User: The target is a response regulatory domain-containing protein from unclassified Acidobacteriota: MKTILVVGRDWKFRALLRAQLLEEGYAALGFETLEEAAAQLVFDRKPAALVFDTTDALPGSFQAQLTALAERLPVLIATAADESLDAGRARLLRRPLRIEDVMAELRALLID

The starting nanobody, numbered sequentially along its chain: EVQLVESGGGLVQAGGSLRLSCVASGIISNSFLMAWYRQPPGNERDWVATILGTFTLYADSVKGRFTVSRDNAKNTLYLQMNSLEPEDTATYYCWDYNRDIWGQGTLVTVSS

Co-folded model of the target and the binder:
């Protein structure tokens, strides 16, 4: 069973995505911040992917951390259409988005 | 290839203090998730502390007594250990999540 980390301050996005992930047979752990999700990495060093929702995150507060995480773990970023962001190795999805769009990109990211 | 080398271990009386160092042969930056683990004699390796940027997290058994820090100019991770107890006796390892590498360990023995 693959574990997906779902990170973001928007509890509605986390709840919807986690519900769909569970429906599709994933384990899904929700966190408000990258720092909270990082605590999980010391216990589960091989999550299959991390989905980061930039909603209500402070600009520039996460860029370096996401870049470094994307070097070791598949990262998908859901962000605002006008967000200035260097995704590096991460996959970037710009709003408007449906949960289906996030799931399609996540599946593609995991097919390796 | 980057290597991690721990130092600063030794014999110390209960109630004493010790500072461990972990020197990396390559650059470690604020975006790197670094951690300390310890392996008590005859037991499994246990997580002690994590640092990512300015975020730090501690195992309950060491919280308030141990402090993890980093000096990026020296590529060095530190563990300040205060109020040491015999139960802290272990080989201490540093871990670089981003590269998935471990040091060789440094032995700390806390006597009664």
């Amino acid at each position: 069973m693959k574990t997906i980390l779902v990170v973001g301050r928007d509890w509605k996005f986390r709840a919807l995505l986690r519900a769909q992930l569970l429906e599709e047979g994933y384990a899904a752990l929700g966190f408000e911040t990258l720092e909270e999700a990082a605590a999980q990495l010391v216990f589960d060093r091989k999550p299959a992917a991390l989905v980061f929702d930039t909603t209500d995150a402070l600009p520039g507060s996460f860029q370096a951390q996401l870049t470094a995480l994307a070097e070791r773990l598949p990262v998908l970023i859901a962000t605002a259409a006008d967000e200035s962001l260097d995704a590096g190795r991460a996959r970037l999805l710009r709003r408007p988005l449906r949960i289906e769009d996030v799931m399609a990109e996540l599946r593609a990211l995991l097919i390796d | 290839e980057v290597q991690l080398v721990e130092s600063g271990g030794g014999l110390v009386q209960a109630g004493g203090s010790l500072r461990l160092s972990c020197v990396a042969s390559g650059i470690i930056s604020n975006s790197f998730l670094m951690a300390w683990y310890r392996q008590p004699p005859g037991n499994e390796r246990d997580w002690v502390a994590t640092i990512l940027g300015t975020f730090t997290l501690y195992a309950d058994s060491v919280k308030g007594r141990f402090t993890v820090s980093r000096d990026n100019a020296k590529n060095t991770l530190y563990l300040q250990m205060n109020s040491l107890e015999p139960e802290d006796t272990a080989t201490y390892y540093c871990w670089d999540y981003n590269r998935d590498i471990w040091g060789q360990g440094t032995l700390v023995t806390v006597s009664s």

How does it sit?

Model: The structures and outcomes here all come from computer models, with nothing measured. The nanobody lies across a mostly helical patch. From its framework, Trp47 rests on target Val42 and Phe43, and Tyr37 hydrogen-bonds to the Val42 backbone. In CDR1, Leu33 meets target Ala38 and Leu41, while CDR2 covers target Glu35, Ala39 and Val42. CDR3 reaches target Leu41, Arg45, Ala68, Leu69 and Arg72.

User: How does the mutant with Y97F and D100N compare with this working design?

Model: It probably underperforms it. Binder Tyr97 lies against target Leu41, Leu69 and Arg72, and Asp100 against Arg72. The mutant loses a hydroxyl and a negative charge near that arginine, and has no reliable pose. Either mutation could be responsible.

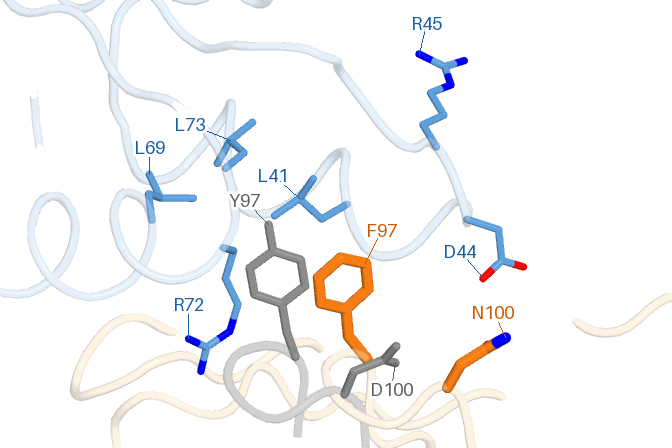
Y97F and D100N with target Leu41, Arg45, Leu69 and Arg72, with old side chains gray, new ones orange and target residues blue. Only one of the repeated predictions is pictured each time, with dashes for its possible hydrogen bonds; the text counts only contacts that most of the models share.

User: How does binding shift, if at all, with S31R and N98F?

Model: It is predicted to shift downward. Binder Ser31 has no lasting contact, but Asn98 hydrogen-bonds to the backbone of target Ala68, which a phenylalanine side chain cannot do. That may matter, though the mutant's placement is too uncertain to tell.

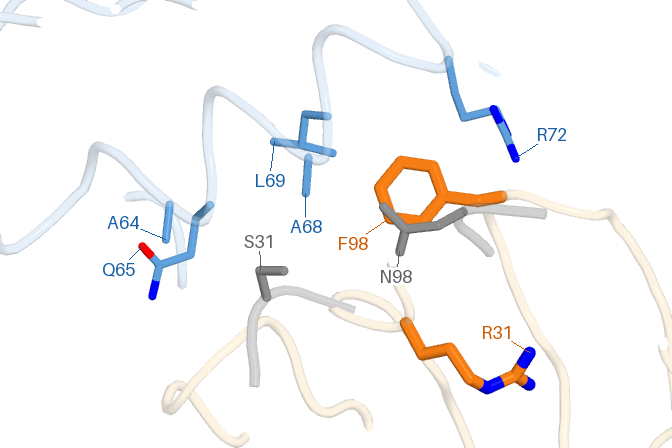
N98F and S31R with target Gln65, Ala68 and Arg72.

User: Are S31Y and F55Y together an improvement?

Model: No, a predicted step backward. Binder Phe55 rests on target Glu35 and gains only a hydroxyl, while position 31 gains a whole ring. Without a trustworthy pose, their effects cannot be separated.

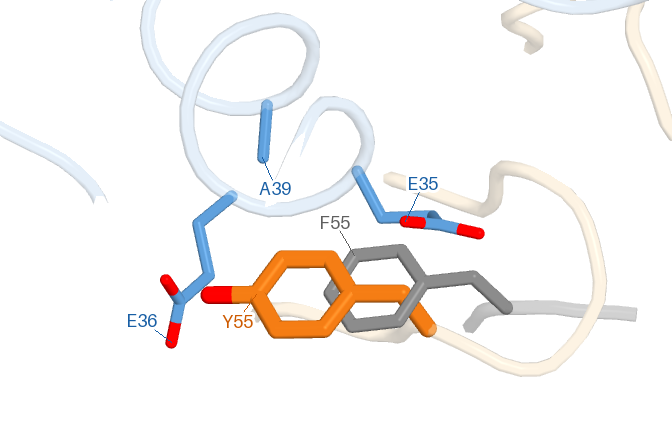
F55Y with target Glu35, Glu36 and Ala39.

User: Does D100S leave binding intact?

Model: No, it is expected to impair binding, and the pose becomes uncertain. Serine is shorter than aspartate and neutral, so it plausibly makes a poorer neighbour for positively charged target Arg72.

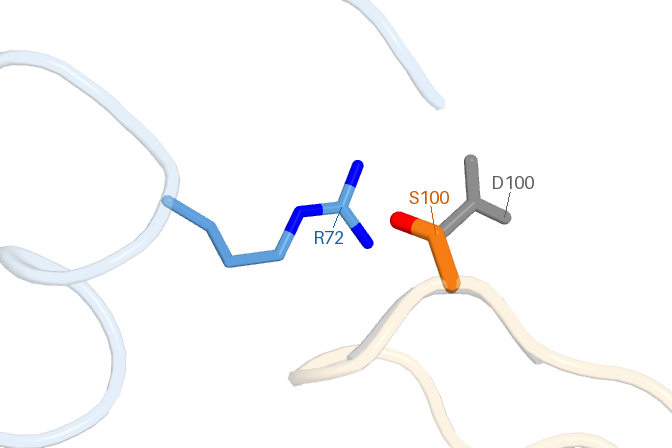
D100S laid onto the earlier design's pose, with target Arg72.

User: Is L52Q with D100W harmful or helpful?

Model: Harmful, the models suggest, with no settled pose. Binder Leu52 only grazes target Ala38. Tryptophan at 100 again removes the acid beside target Arg72, a possible cause, though Gln52 may contribute.

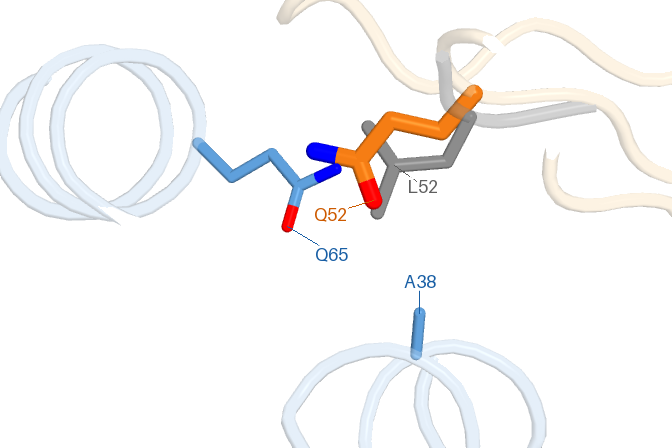
L52Q laid onto the earlier design's pose, with target Ala38 and Gln65.

User: What consequence does R99D have?

Model: Predicted binding becomes weaker, and the nanobody finds no clear placement. Its Arg99 has no persistent contact with the target, so the contacts leave this unexplained.

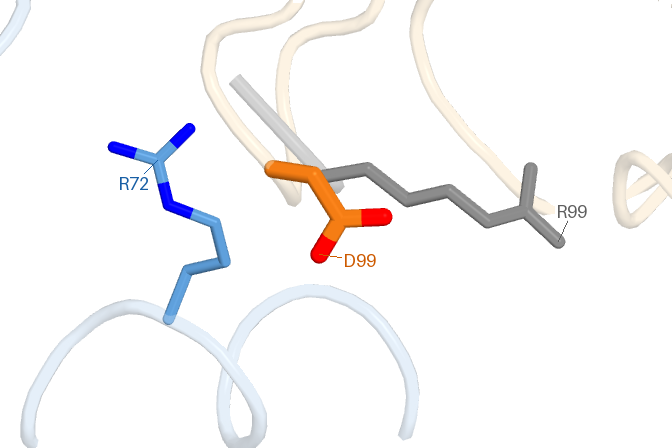
R99D laid onto the earlier design's pose, with target Arg72.

User: How does T50S compare with the working design?

Model: It probably does worse, and its pose is unreliable. Binder Thr50 sits against target Val42. Serine lacks threonine's methyl group, suggesting that nonpolar bulk matters beside this valine.

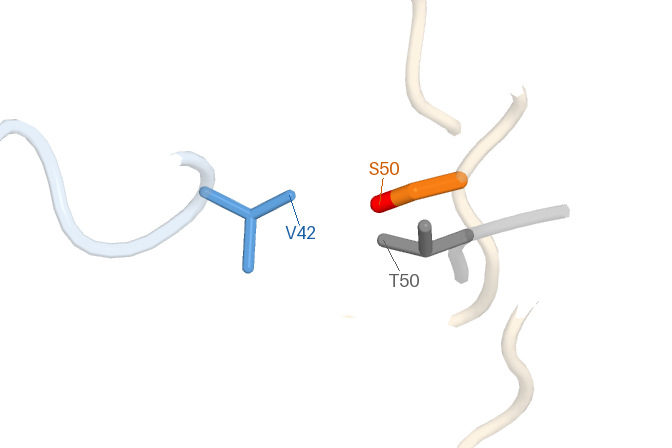
T50S with target Val42.

User: Do S31N and R99W shift binding?

Model: Downward, by prediction, with no dependable pose. Neither binder Ser31 nor Arg99 touches the target consistently, so there is no lost contact to blame.

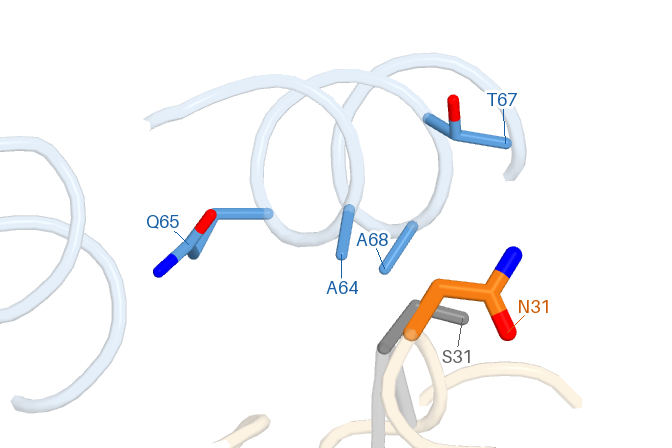
S31N with target Ala64, Gln65, Thr67 and Ala68.

User: Is the mutant with L33F and Y97F an improvement?

Model: No, it is predicted to be about on par, in a shifted pose. Binder Phe33 keeps target Leu41 and trades Ala38 for Leu69, while Phe97 retains only its packing on Arg72. Binder Tyr37 gains target Phe43, Leu52 gains Leu69, and Thr54 hydrogen-bonds to Gln65. However, binder Trp47 leaves Val42 and Phe43, and Thr50 leaves Val42. Gains and losses seem to cancel, and the starting sequence remains the working design.

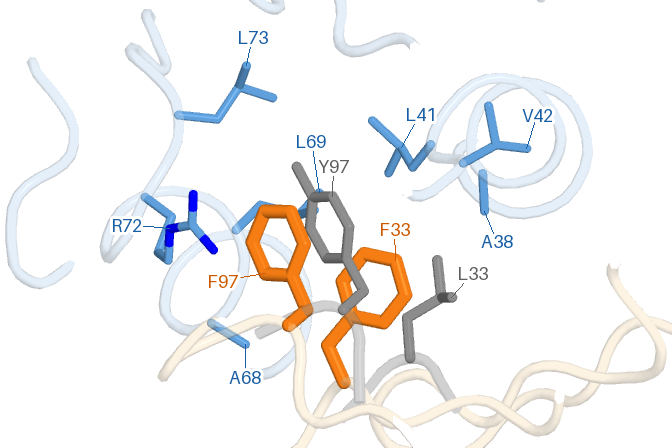
Y97F and L33F with target Ala38, Leu41, Leu69 and Arg72.

User: Do F55T and Y97Q leave binding intact?

Model: No, modelled binding suffers and the pose is doubtful. The binder loses a ring against target Glu35 and another against Leu41, Leu69 and Arg72. Smaller polar side chains probably cover these surfaces less well, though neither mutation is isolated.

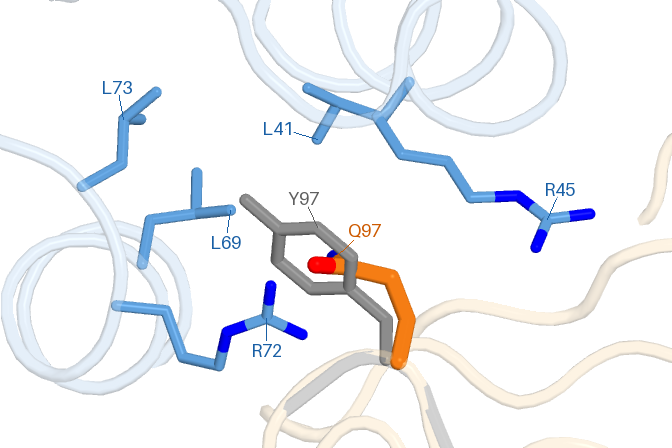
Y97Q laid onto the earlier design's pose, with target Leu41, Leu69 and Arg72.

User: Are S31N and L52K harmful or helpful?

Model: Harmful, according to the prediction, and no convincing pose emerges. Binder Ser31 has no stable contact and Leu52 merely brushes target Ala38, so the contacts offer little explanation.

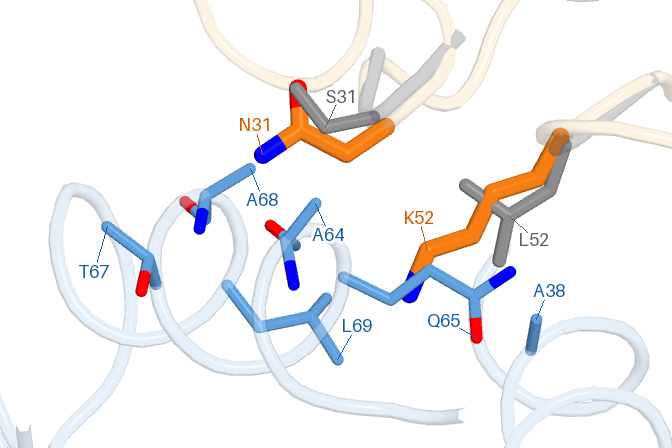
L52K and S31N laid onto the earlier design's pose, with target Ala38, Gln65 and Ala68.

User: What consequence do T50M and N98D have?

Model: Predicted binding becomes much stronger, and this mutant becomes the working design. Binder Met50 keeps target Val42 and also reaches Ala39, as suits a longer nonpolar side chain. Binder Asp98 gives up the bond to target Ala68, forms a salt bridge with Arg72, and hydrogen-bonds through its own backbone to Arg45.

Elsewhere, binder Phe32 settles onto target Leu41 and Arg72, and Leu33 trades Ala38 for Val42. Binder Tyr97 loses Leu69, and Asp100 leaves Arg72. Better hydrophobic cover and charge pairing are both plausible causes, but neither mutation can be credited alone.

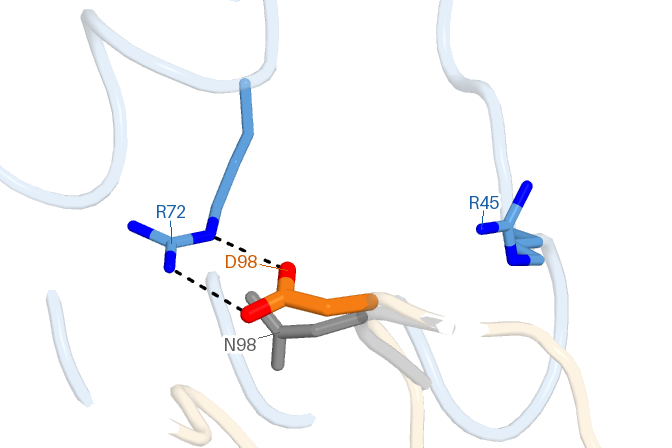
N98D with target Arg45 and Arg72, with the old binder laid onto the new pose.

User: How does L57K compare with that working design?

Model: It probably outperforms it, so Lys57 is carried forward alongside Met50 and Asp98. Both leucine and lysine only skim target Ala39, and binder Leu33 loses Val42, so the contacts do not explain the gain. A positive charge might suit the nearby target Glu35 and Glu36, but no salt bridge appears.

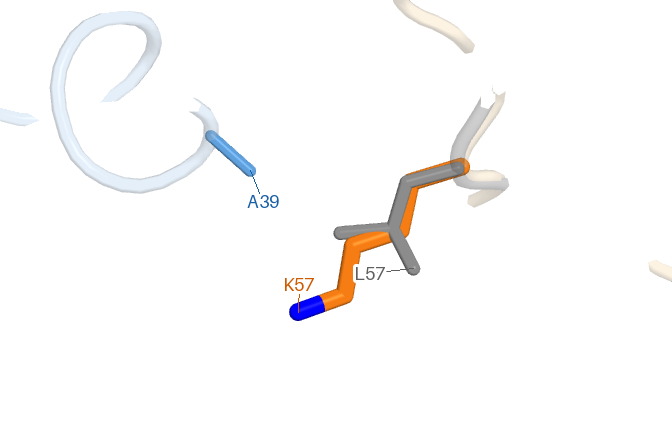
L57K with target Ala39.

User: How does binding shift, if at all, with F55Y alone?

Model: Predicted binding hardly shifts, so Phe55 stays. In the working design it lies against target Glu35 and Glu36, while tyrosine keeps only Glu35. Either ring seems acceptable, with no evident benefit from the hydroxyl.

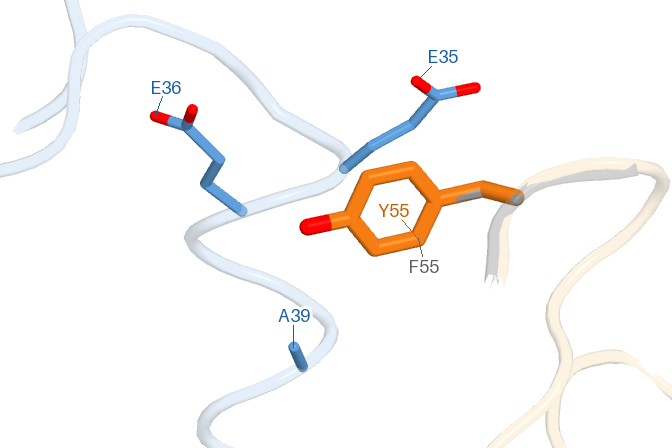
F55Y with target Glu35, Glu36 and Ala39.

User: Is F32Q an improvement?

Model: No, it is a large step backward in the models, leaving no credible pose. Binder Phe32 now nestles among target Leu41, Ala68, Leu69 and Arg72. Polar, flexible glutamine is probably a poor substitute for a ring on this largely hydrophobic surface.

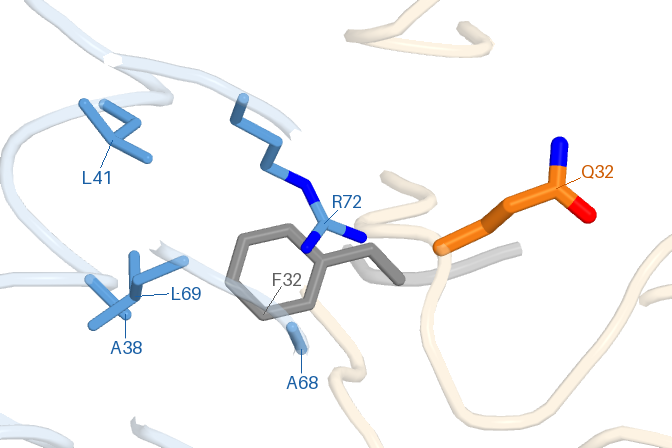
F32Q with target Leu41, Ala68, Leu69 and Arg72.

User: Does D100E leave binding intact?

Model: No, it is predicted to weaken binding. Binder Asp100 now packs against target Arg45 and forms a salt bridge with it. Glutamate does both too, but the backbone hydrogen bond from binder Asp98 to Arg45 disappears. The extra methylene may nudge the loop out of position.

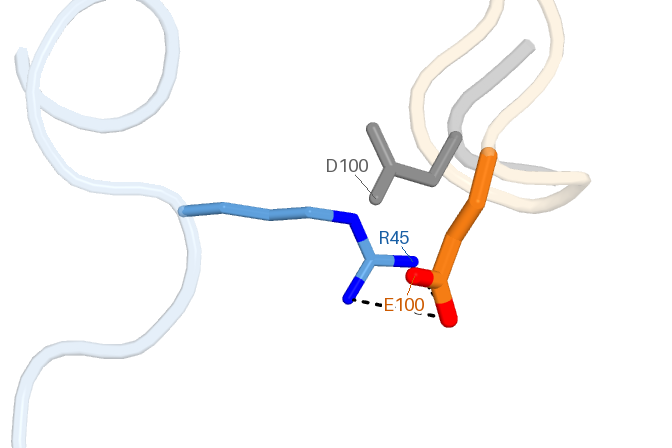
D100E with target Arg45.

User: Which design is best overall?

Model: The one carrying T50M, L57K and N98D, which has a confidently modelled interface and is predicted to bind far better than the start.

Its sequence is: EVQLVESGGGLVQAGGSLRLSCVASGIISNSFLMAWYRQPPGNERDWVAMILGTFTKYADSVKGRFTVSRDNAKNTLYLQMNSLEPEDTATYYCWDYDRDIWGQGTLVTVSS

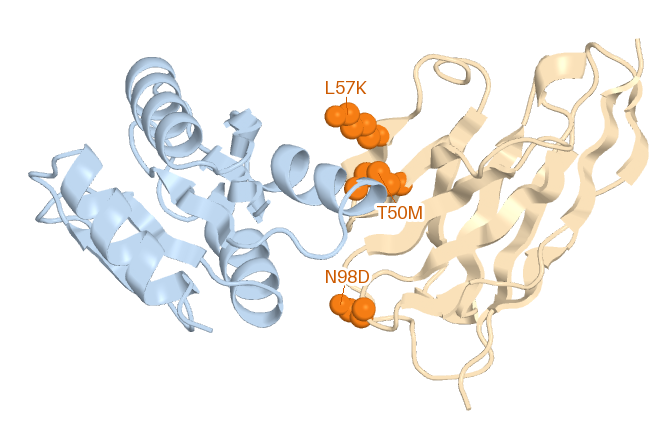
The whole final complex, with the target pale blue, the binder pale orange and side chains that differ from the start as orange spheres.

User: What does this target want from a binder?

Model: The predictions favor nonpolar cover for its helices and acids for its arginines. Binder Phe32 supplies a ring for target Leu41, Ala68, Leu69 and Arg72, with Leu33 and Tyr97 also on Leu41. Binder Tyr37, Trp47, Met50 and Trp95 surround target Val42, and Phe55 covers Glu35 and Glu36, where tyrosine serves about as well.

In CDR3, they favor short acids, with Asp98 facing target Arg72 and Asp100 facing Arg45, which Tyr97 also hydrogen-bonds to. Binder position 57 prefers lysine to leucine, for unclear reasons.

They argue against glutamine at binder position 32, shrinking 50 to serine, and removing or lengthening the acid at 100. Mutants altering Ser31 or Arg99 also fare worse, though most carry another mutation, so even positions without a lasting contact deserve caution.